Nanobody substitutions against a helix-turn-helix domain

The target is a helix-turn-helix type 11 domain-containing protein from Chloroflexota.

Target sequence: MGRRPSQGRLDKYEEIIPEHPDTIRPSQIAQFLQVSRSTVQRDLPALEEQGTLLIEDNRGLLSLFRRRG

Starting nanobody (the binder), numbered sequentially along the chain: QVQLQESGGGLVQAGGSLRLSCAASGSTFSINIMGWYRQAPGKQRELVAAINSSRITIYANSVKGRFTISRDNAANTVYLQMNSLKPEDTAVYYCNVDLRISEDGYEGYWGQGTQVTVSS

Predicted complex (target, then binder):
């Protein structure tokens, strides 16, 4: 139902969310991208739909999982 | 069309310092996000540091406490002060800037890269 973000913003998430085990808070992402926290939460499903492997820990902190070749 | 002019890379001994600069031109609006990324041979490009128009910053954990990003909004220029350099910091460093083109989108521009080499 929600608005799909542009590819440019989806790419920015992949650039700023660190690889596991380093983490970032969704609120840090929101503050940095100058969007609402709810916008970040709505964007995460779109990011996962394009194949980005997100890890969310039990405190809600985000990291990327990247396969090593 | 945004054009990026990078400078400040080079060869330095471990423990030394370098200051990278990247000036953006060709935009009639303030640039929203400016940053530095790096890529070492055989590795993926990674974020080093980024700074937004309100000067909120993000750093890779590997550089926290050693590197400082800053920006001059009037000059559309981003800087990376790199102190206590280690051989592991050796990489091509890329300037990146993003314009917010809509409520939901960004348009990004990349520099050509500048080599930083840290010898032991």
């Amino acid at each position: 139902m929600g608005r799909r973000p542009s590819q440019g913003r989806l790419d920015k998430y992949e650039e700023i969310i660190p690889e596991h085990p380093d983490t970032i808070r969704p609120s840090q992402i929101a503050q940095f991208l100058q969007v609402s926290r709810s916008t970040v939460q709505r964007d995460l499903p779109a990011l996962e739909e394009q194949g980005t492997l997100l890890i969310e820990d039990n405190r809600g902190l985000l990291s990327l999982f990247r396969r090593r070749g | 069309q945004v054009q990026l002019q990078e400078s400040g890379g080079g060869l330095v001994q471990a423990g030394g310092s370098l200051r990278l600069s990247c000036a953006a031109s060709g935009s009639t609006f303030s640039i929203n996000i400016m940053g530095w990324y790096r890529q070492a041979p055989g590795k993926q490009r990674e974020l080093v540091a980024a700074i937004n128009s309100s000067r909120i910053t993000i750093y890779a954990n590997s550089v926290k406490g050693r590197f400082t990003i800053s920006r001059d909004n009037a000059a559309n220029t981003v800087y990376l002060q790199m102190n206590s350099l280690k051989p592991e910091d050796t990489a091509v460093y890329y300037c990146n800037v993003d314009l917010r083109i809509s409520e939901d989108g960004y348009e990004g521009y990349w520099g050509q890269g500048t080599q930083v080499t840290v010898s032991s």

All structures and outcomes here are predictions from a model, and none has been tested by experiment.

The first trial is N52->S, with the starting design as the reference. N52, in the binder's CDR2, hydrogen-bonds to the backbone of target Q31 and F32 and also rests against F32. The predicted effect is negative. The serine variant has no reliable binding pose, possibly because its shorter side chain cannot reach the backbone groups that the asparagine amide holds.

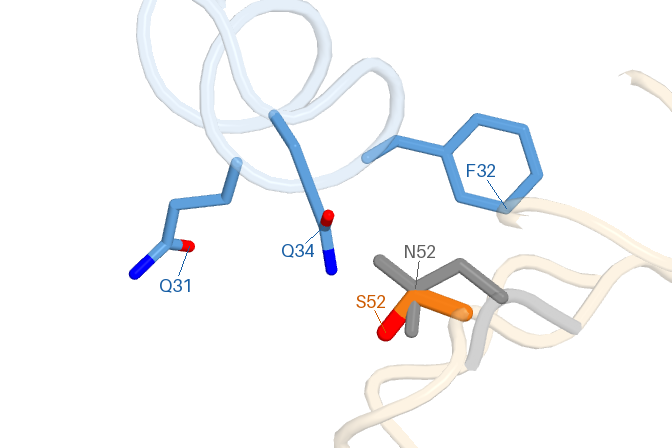
N52->S near target Q31, F32 and Q34, with the old side chain in gray, the new one in orange and target residues in blue. In every panel, a dashed line is a polar contact in that particular model; the text counts only contacts that most of the models share.

Trial 2 is R100->Q in CDR3, where the arginine makes a hydrogen bond to the backbone of target Q34. The variant ranks about level with the reference and is not kept. Glutamine finds no lasting contact, and the bond from binder N32 to target Q34 also disappears. Neither bond seems to contribute much in this design.

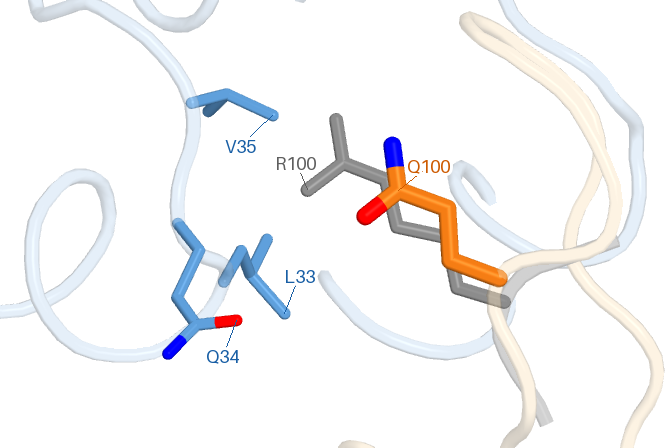
R100->Q beside target L33, Q34 and V35.

Trial 3 makes the substitution Y106->L, also in CDR3. The tyrosine lies against target R9 and L33 and hydrogen-bonds to the L33 backbone. The modelled interaction gets much stronger, and this variant becomes the reference. L106 packs against target G8, R9 and K12, and its backbone bonds to target S6. Elsewhere, binder I33 gains contact with target K12, binder R100 shifts its bond from the backbone of target Q34 to that of L33, and binder D104 loses a backbone bond to S6. Arginine and lysine have long hydrocarbon stems beneath their charged tips, and leucine probably fits against these better than a rigid ring does.

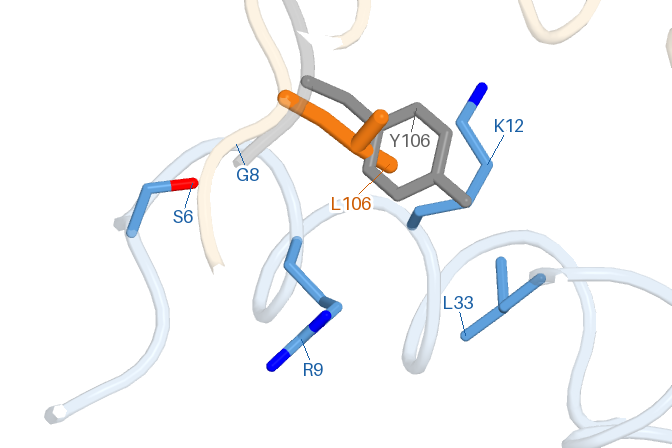
Y106->L among target S6, G8, R9, K12 and L33.

In trial 4, S53->T alters a CDR2 serine that hydrogen-bonds to target Q34. The prediction is essentially unchanged, so serine stays. Threonine makes the same bond, as its hydroxyl allows, and the extra methyl group apparently neither helps nor gets in the way.

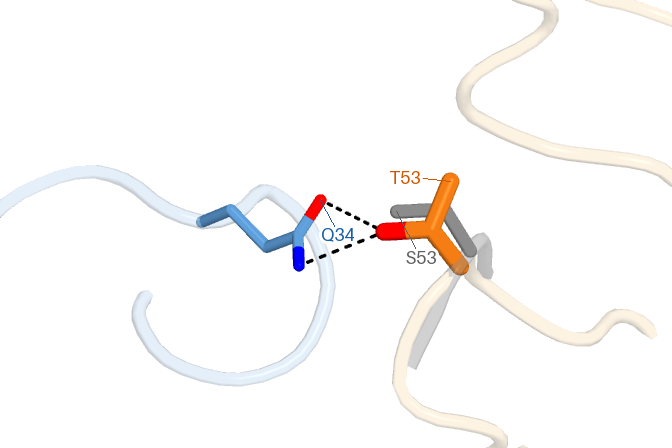
S53->T next to target Q34.

Trial 5 is R100->W. In the current reference, this binder arginine bonds to the backbone of target L33. The variant probably comes out behind in the prediction, though the call is uncertain, and it is set aside. Tryptophan only grazes target L33 and Q34. Glutamine was tolerated without a steady contact, so any penalty may owe more to an awkwardly placed ring than to the missing bond.

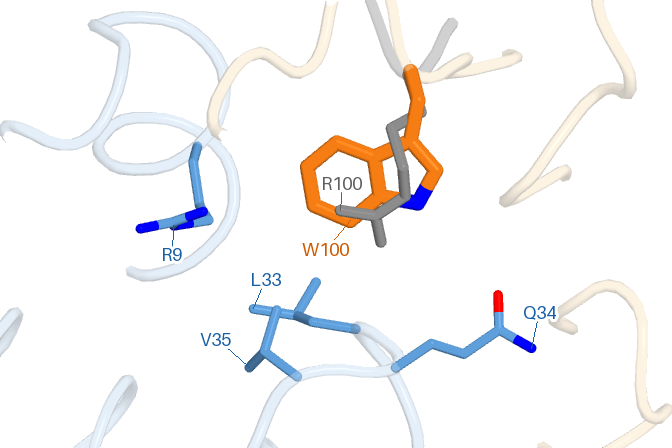
R100->W with target R9, L33, Q34 and V35.

Trial 6, L106->I, exchanges the binder's leucine for its isomer. L106 touches target G8, R9 and K12 and has a backbone bond to S6. The variant ranks lower. Isoleucine keeps G8 and R9 but loses both the K12 contact and the S6 bond. Binder D104 regains a backbone bond to S6, while binder N32 loses its bond to target Q34. Isoleucine branches one carbon closer to the backbone than leucine, which may alter both its reach and the shape of the loop.

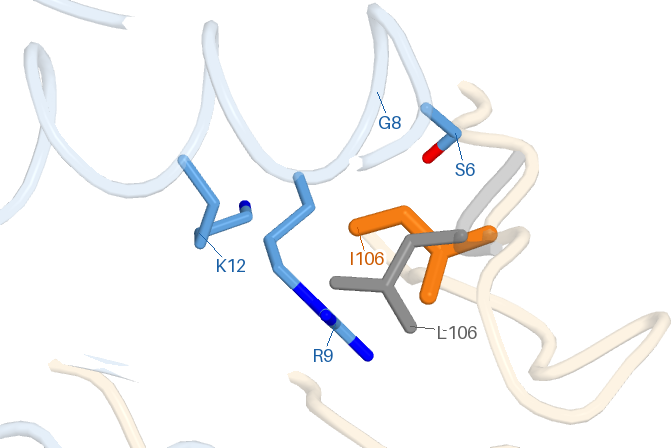
L106->I facing target S6, G8, R9 and K12.

Trial 7 tests D98->W at a CDR3 aspartate that forms a salt bridge with target K12. The predicted effect is strongly negative, and no dependable pose emerges. The substitution removes the lysine's charge partner and adds a large ring at once, so this trial alone cannot separate the two likely causes.

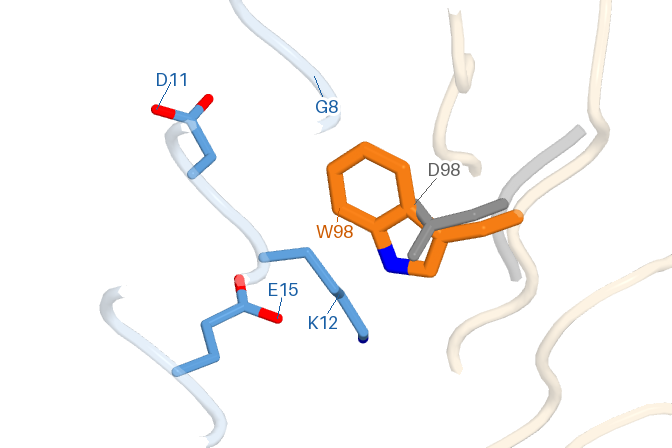
D98->W near target G8, D11, K12 and E15.

Trial 8 moves to CDR1 with N32->K. The binder's asparagine is hydrogen-bonded to target Q34. This variant comes out far behind in the prediction and has no well-defined placement on the target. Loss of the bond is an unlikely explanation, since it also vanished in trial 2 without evident cost. The lysine's length or its positive charge, brought to an arginine-rich target, is more plausibly the trouble.

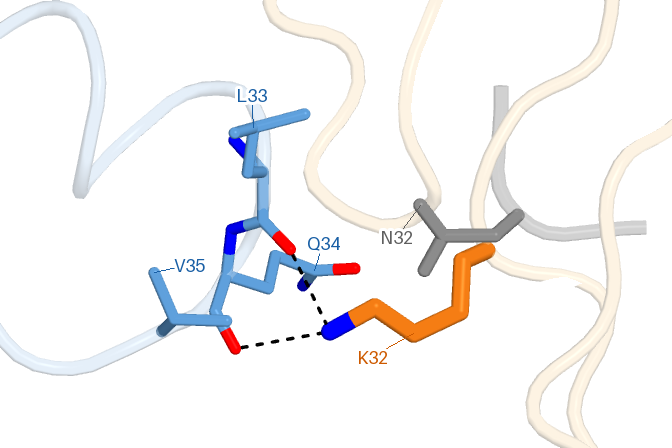
N32->K beside target L33, Q34 and V35.

Trial 9 is N52->W, at the CDR2 asparagine that touches target F32 and bonds to the backbone of Q31 and F32. The modelled interaction gets much weaker, with the binder's position left uncertain. Both a smaller and a larger residue have now done poorly here, suggesting that the site depends on the reach and hydrogen-bonding geometry of asparagine.

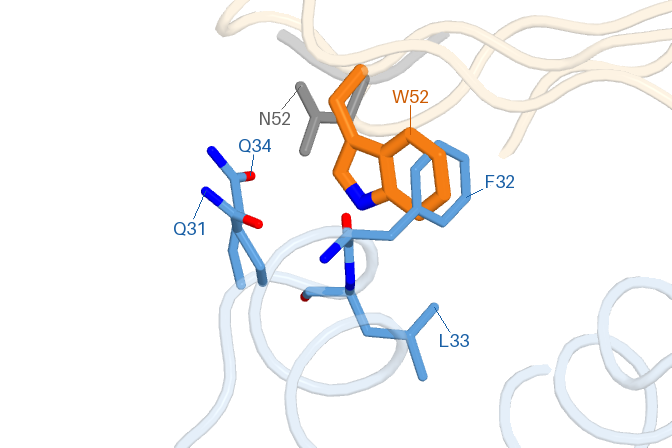
N52->W laid onto the earlier design's pose, with target Q31, F32, L33 and Q34.

Trial 10, D98->Y, replaces the binder's salt-bridge partner for target K12 with tyrosine. The variant ranks far lower. As with tryptophan, the prediction settles on no convincing complex. A hydroxyl on a bulky ring appears to be a poor stand-in for a compact carboxylate beside this lysine.

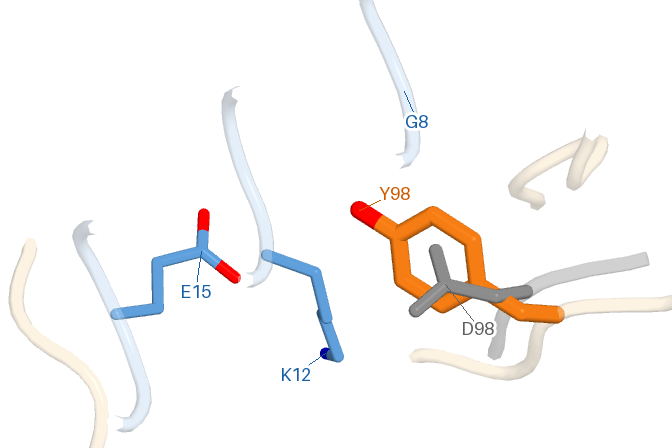
D98->Y near target G8, K12 and E15.

In trial 11 the substitution is S54->W, at another CDR2 serine that hydrogen-bonds to target Q34. The predicted effect is neutral, and the reference stands. Tryptophan lies against Q34 in place of bonding to it. The position evidently has room for a large residue, and the new packing may roughly repay the lost bond.

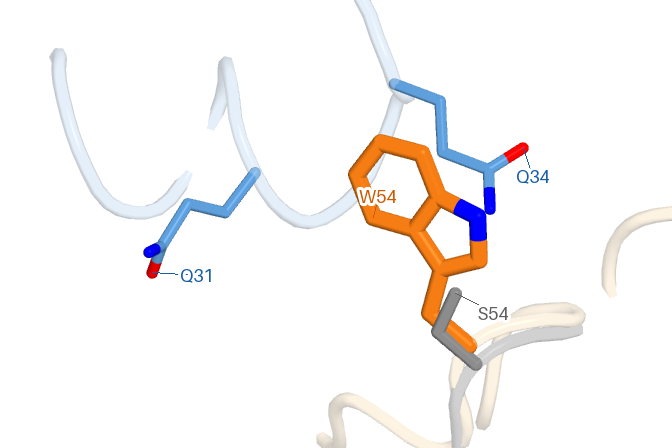
S54->W with target Q31 and Q34.

Trial 12 is I56->F, further along CDR2, where the isoleucine rests against target Q31. The variant comes out ahead in the prediction and becomes the reference, carrying both L106 and F56. The phenylalanine spreads over target Q28, Q31 and F32. Binder W110 gains contact with target E15, while binder Y37 loses its bond to E15 and binder I33 loses contact with target K12. The benefit likely comes from a broad, flat ring covering this helix surface and meeting the target's own aromatic residue.

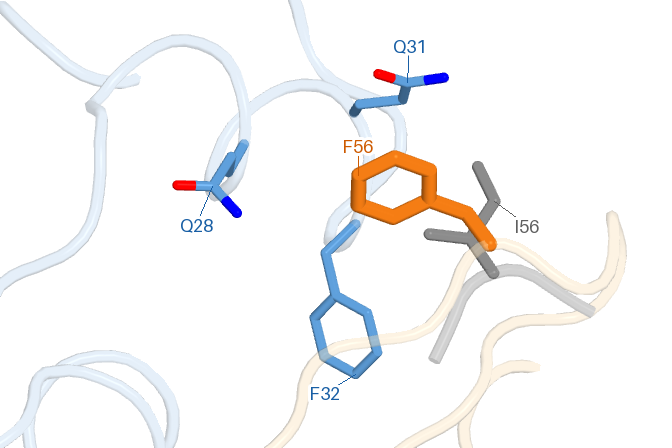
I56->F against target Q28, Q31 and F32.

Trial 13 applies D98->N, swapping the charged CDR3 group that pairs with target K12 for a neutral amide of similar size. The modelled interaction gets weaker. N98 still hydrogen-bonds to K12, but the salt bridge is gone. Binder I33, Y37 and D104 recover contacts with target K12, E15 and S6 respectively, and binder W110 loses E15. Because size barely changes, this comparison points to the negative charge itself. The heavier penalties for tryptophan and tyrosine probably reflect bulk as well.

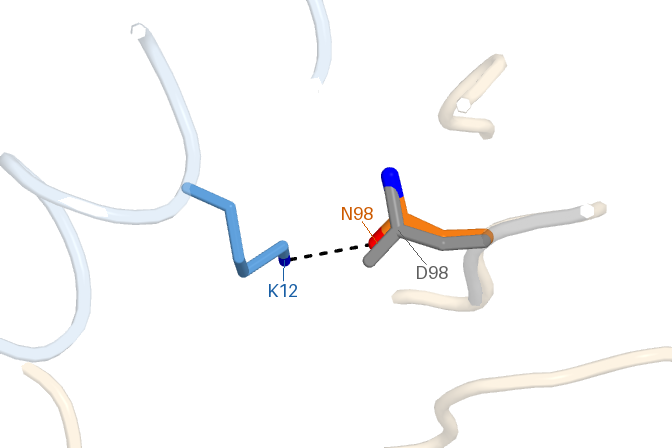
D98->N beside target K12.

Trial 14 is N32->L in CDR1. In this reference the asparagine makes only glancing contact with target Q34. The two designs rank about the same, and asparagine is retained. Leucine packs against Q34, binder I33 picks up target K12, and binder L47 loses target I16. An amide thus seems unnecessary here, consistent with the idea that lysine's problem was its charge or length.

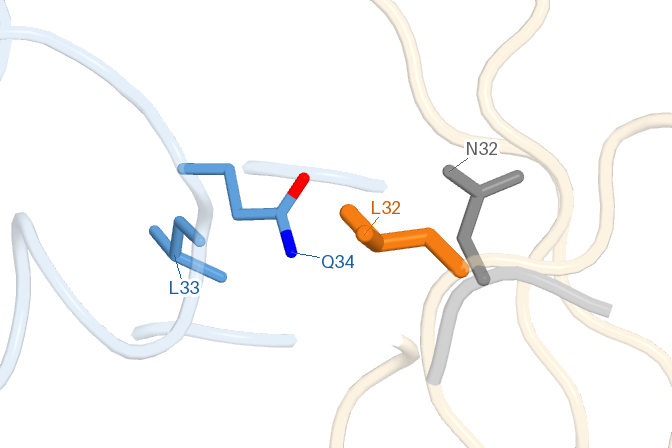
N32->L next to target L33 and Q34.

Trial 15 makes the substitution I58->N. This CDR2 isoleucine sits against target I16, I24 and F32, all of them hydrophobic. The predicted effect is sharply negative, and the model cannot place the binder with confidence. An amide in this patch would probably give up its bonds to water without finding new partners, while also supplying less nonpolar surface.

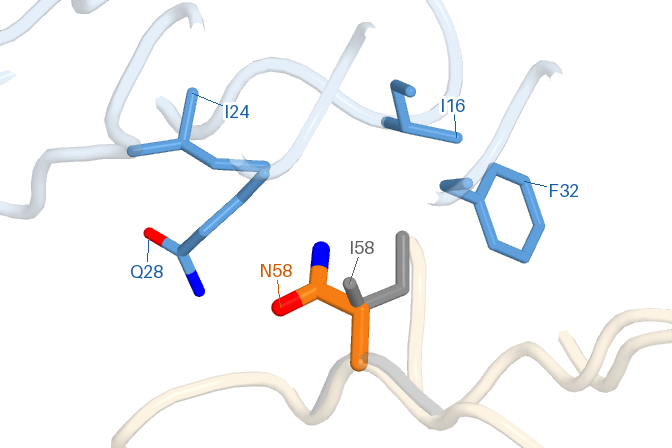
I58->N laid onto the earlier design's pose, with target I16, I24, Q28 and F32.

Trial 16 is L106->V in CDR3. The leucine now lies against target R9 and K12, with its backbone bonded to S6. The variant falls far behind in the prediction. Valine only brushes target S6, G8 and R9, and new bonds from binder Y37 to target E15 and from binder R100 to the target Q34 backbone do not compensate. Valine branches early like isoleucine and is shorter still. Of the residues tried here, only leucine packs against K12, which may explain its advantage.

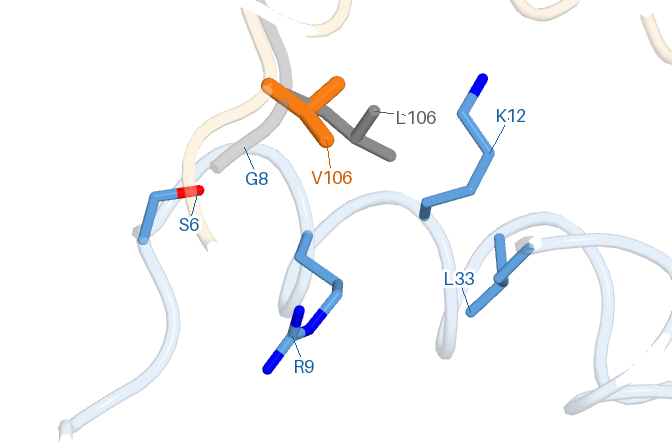
L106->V among target S6, G8, R9, K12 and L33.

Trial 17, A50->V, enlarges a CDR2 residue that touches target F32. The modelled interaction is about as strong as before, so alanine stays. Valine also contacts F32, while binder Y37 gains a bond to target E15 and binder D104 stops packing against target R3. There seems to be space for a slightly larger hydrophobic group, but little to gain from it.

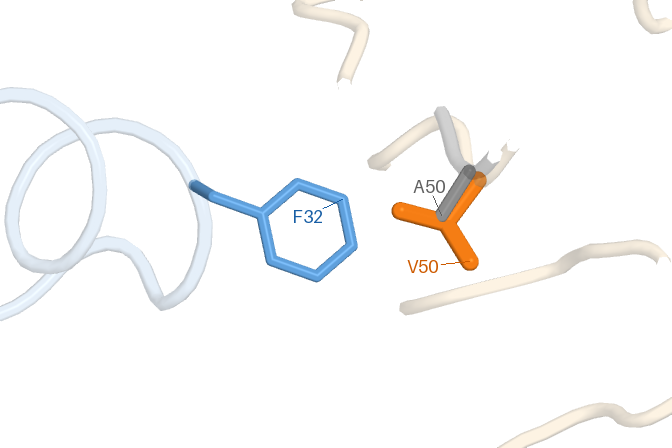
A50->V against target F32.

Trial 18 is F56->M, at the CDR2 ring that covers target Q28, Q31 and F32. The variant ranks lower and is not kept. Methionine touches the same residues, so the contact partners at this position do not explain the drop. Elsewhere, binder I33 gains target K12 and binder L47 loses target I16. A rigid ring may simply cover this surface more snugly than either methionine or isoleucine.

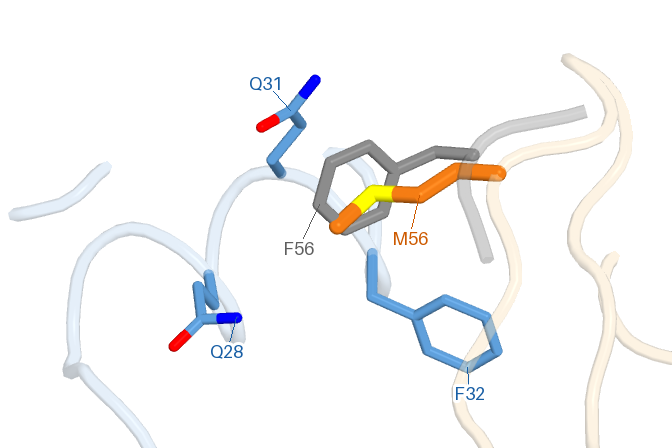
F56->M against target Q28, Q31 and F32.

The best design overall is the reference from trial 12, which carries Y106->L + I56->F. It ranks far higher than the starting nanobody, and its interface is predicted with moderate confidence.

Final sequence: QVQLQESGGGLVQAGGSLRLSCAASGSTFSINIMGWYRQAPGKQRELVAAINSSRFTIYANSVKGRFTISRDNAANTVYLQMNSLKPEDTAVYYCNVDLRISEDGLEGYWGQGTQVTVSS

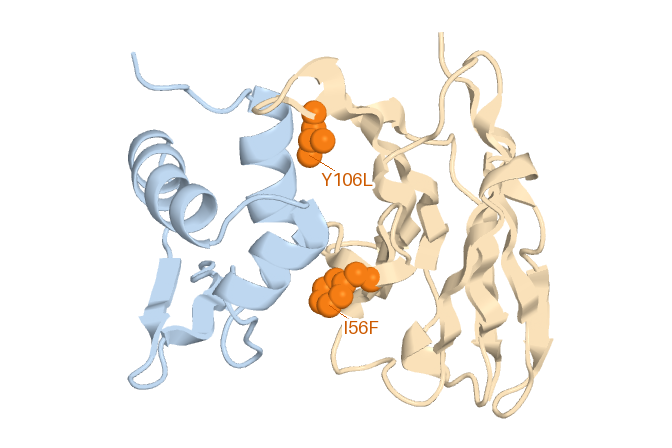
The final complex, with the target in pale blue, the binder in pale orange and the side chains that differ from the start as orange spheres.

The predictions favor a binder that engages two regions of this target. Around target F32, they favor hydrophobic isoleucine at binder position 58 to meet I16, I24 and F32, an aromatic ring at 56 to cover Q28, Q31 and F32, and asparagine at 52 to bond to the backbone of Q31 and F32. Along the target's positively charged N-terminal stretch, they favor a compact negative charge at binder position 98 for K12, and leucine at 106 to lie against R9 and K12. Binder D104 also forms salt bridges with target R3 and R9, although its importance was not tested.

The binder positions near target Q34 look more forgiving: leucine at 32, threonine at 53, tryptophan at 54 and glutamine at 100 each leave the prediction about level, as does valine at 50 beside F32. The predictions argue against serine or tryptophan at 52, a polar amide at 58, isoleucine or methionine at 56, and tyrosine, isoleucine or valine at 106. They also disfavor losing the charge at 98, especially to a bulky ring, and placing lysine at 32 or, less certainly, tryptophan at 100.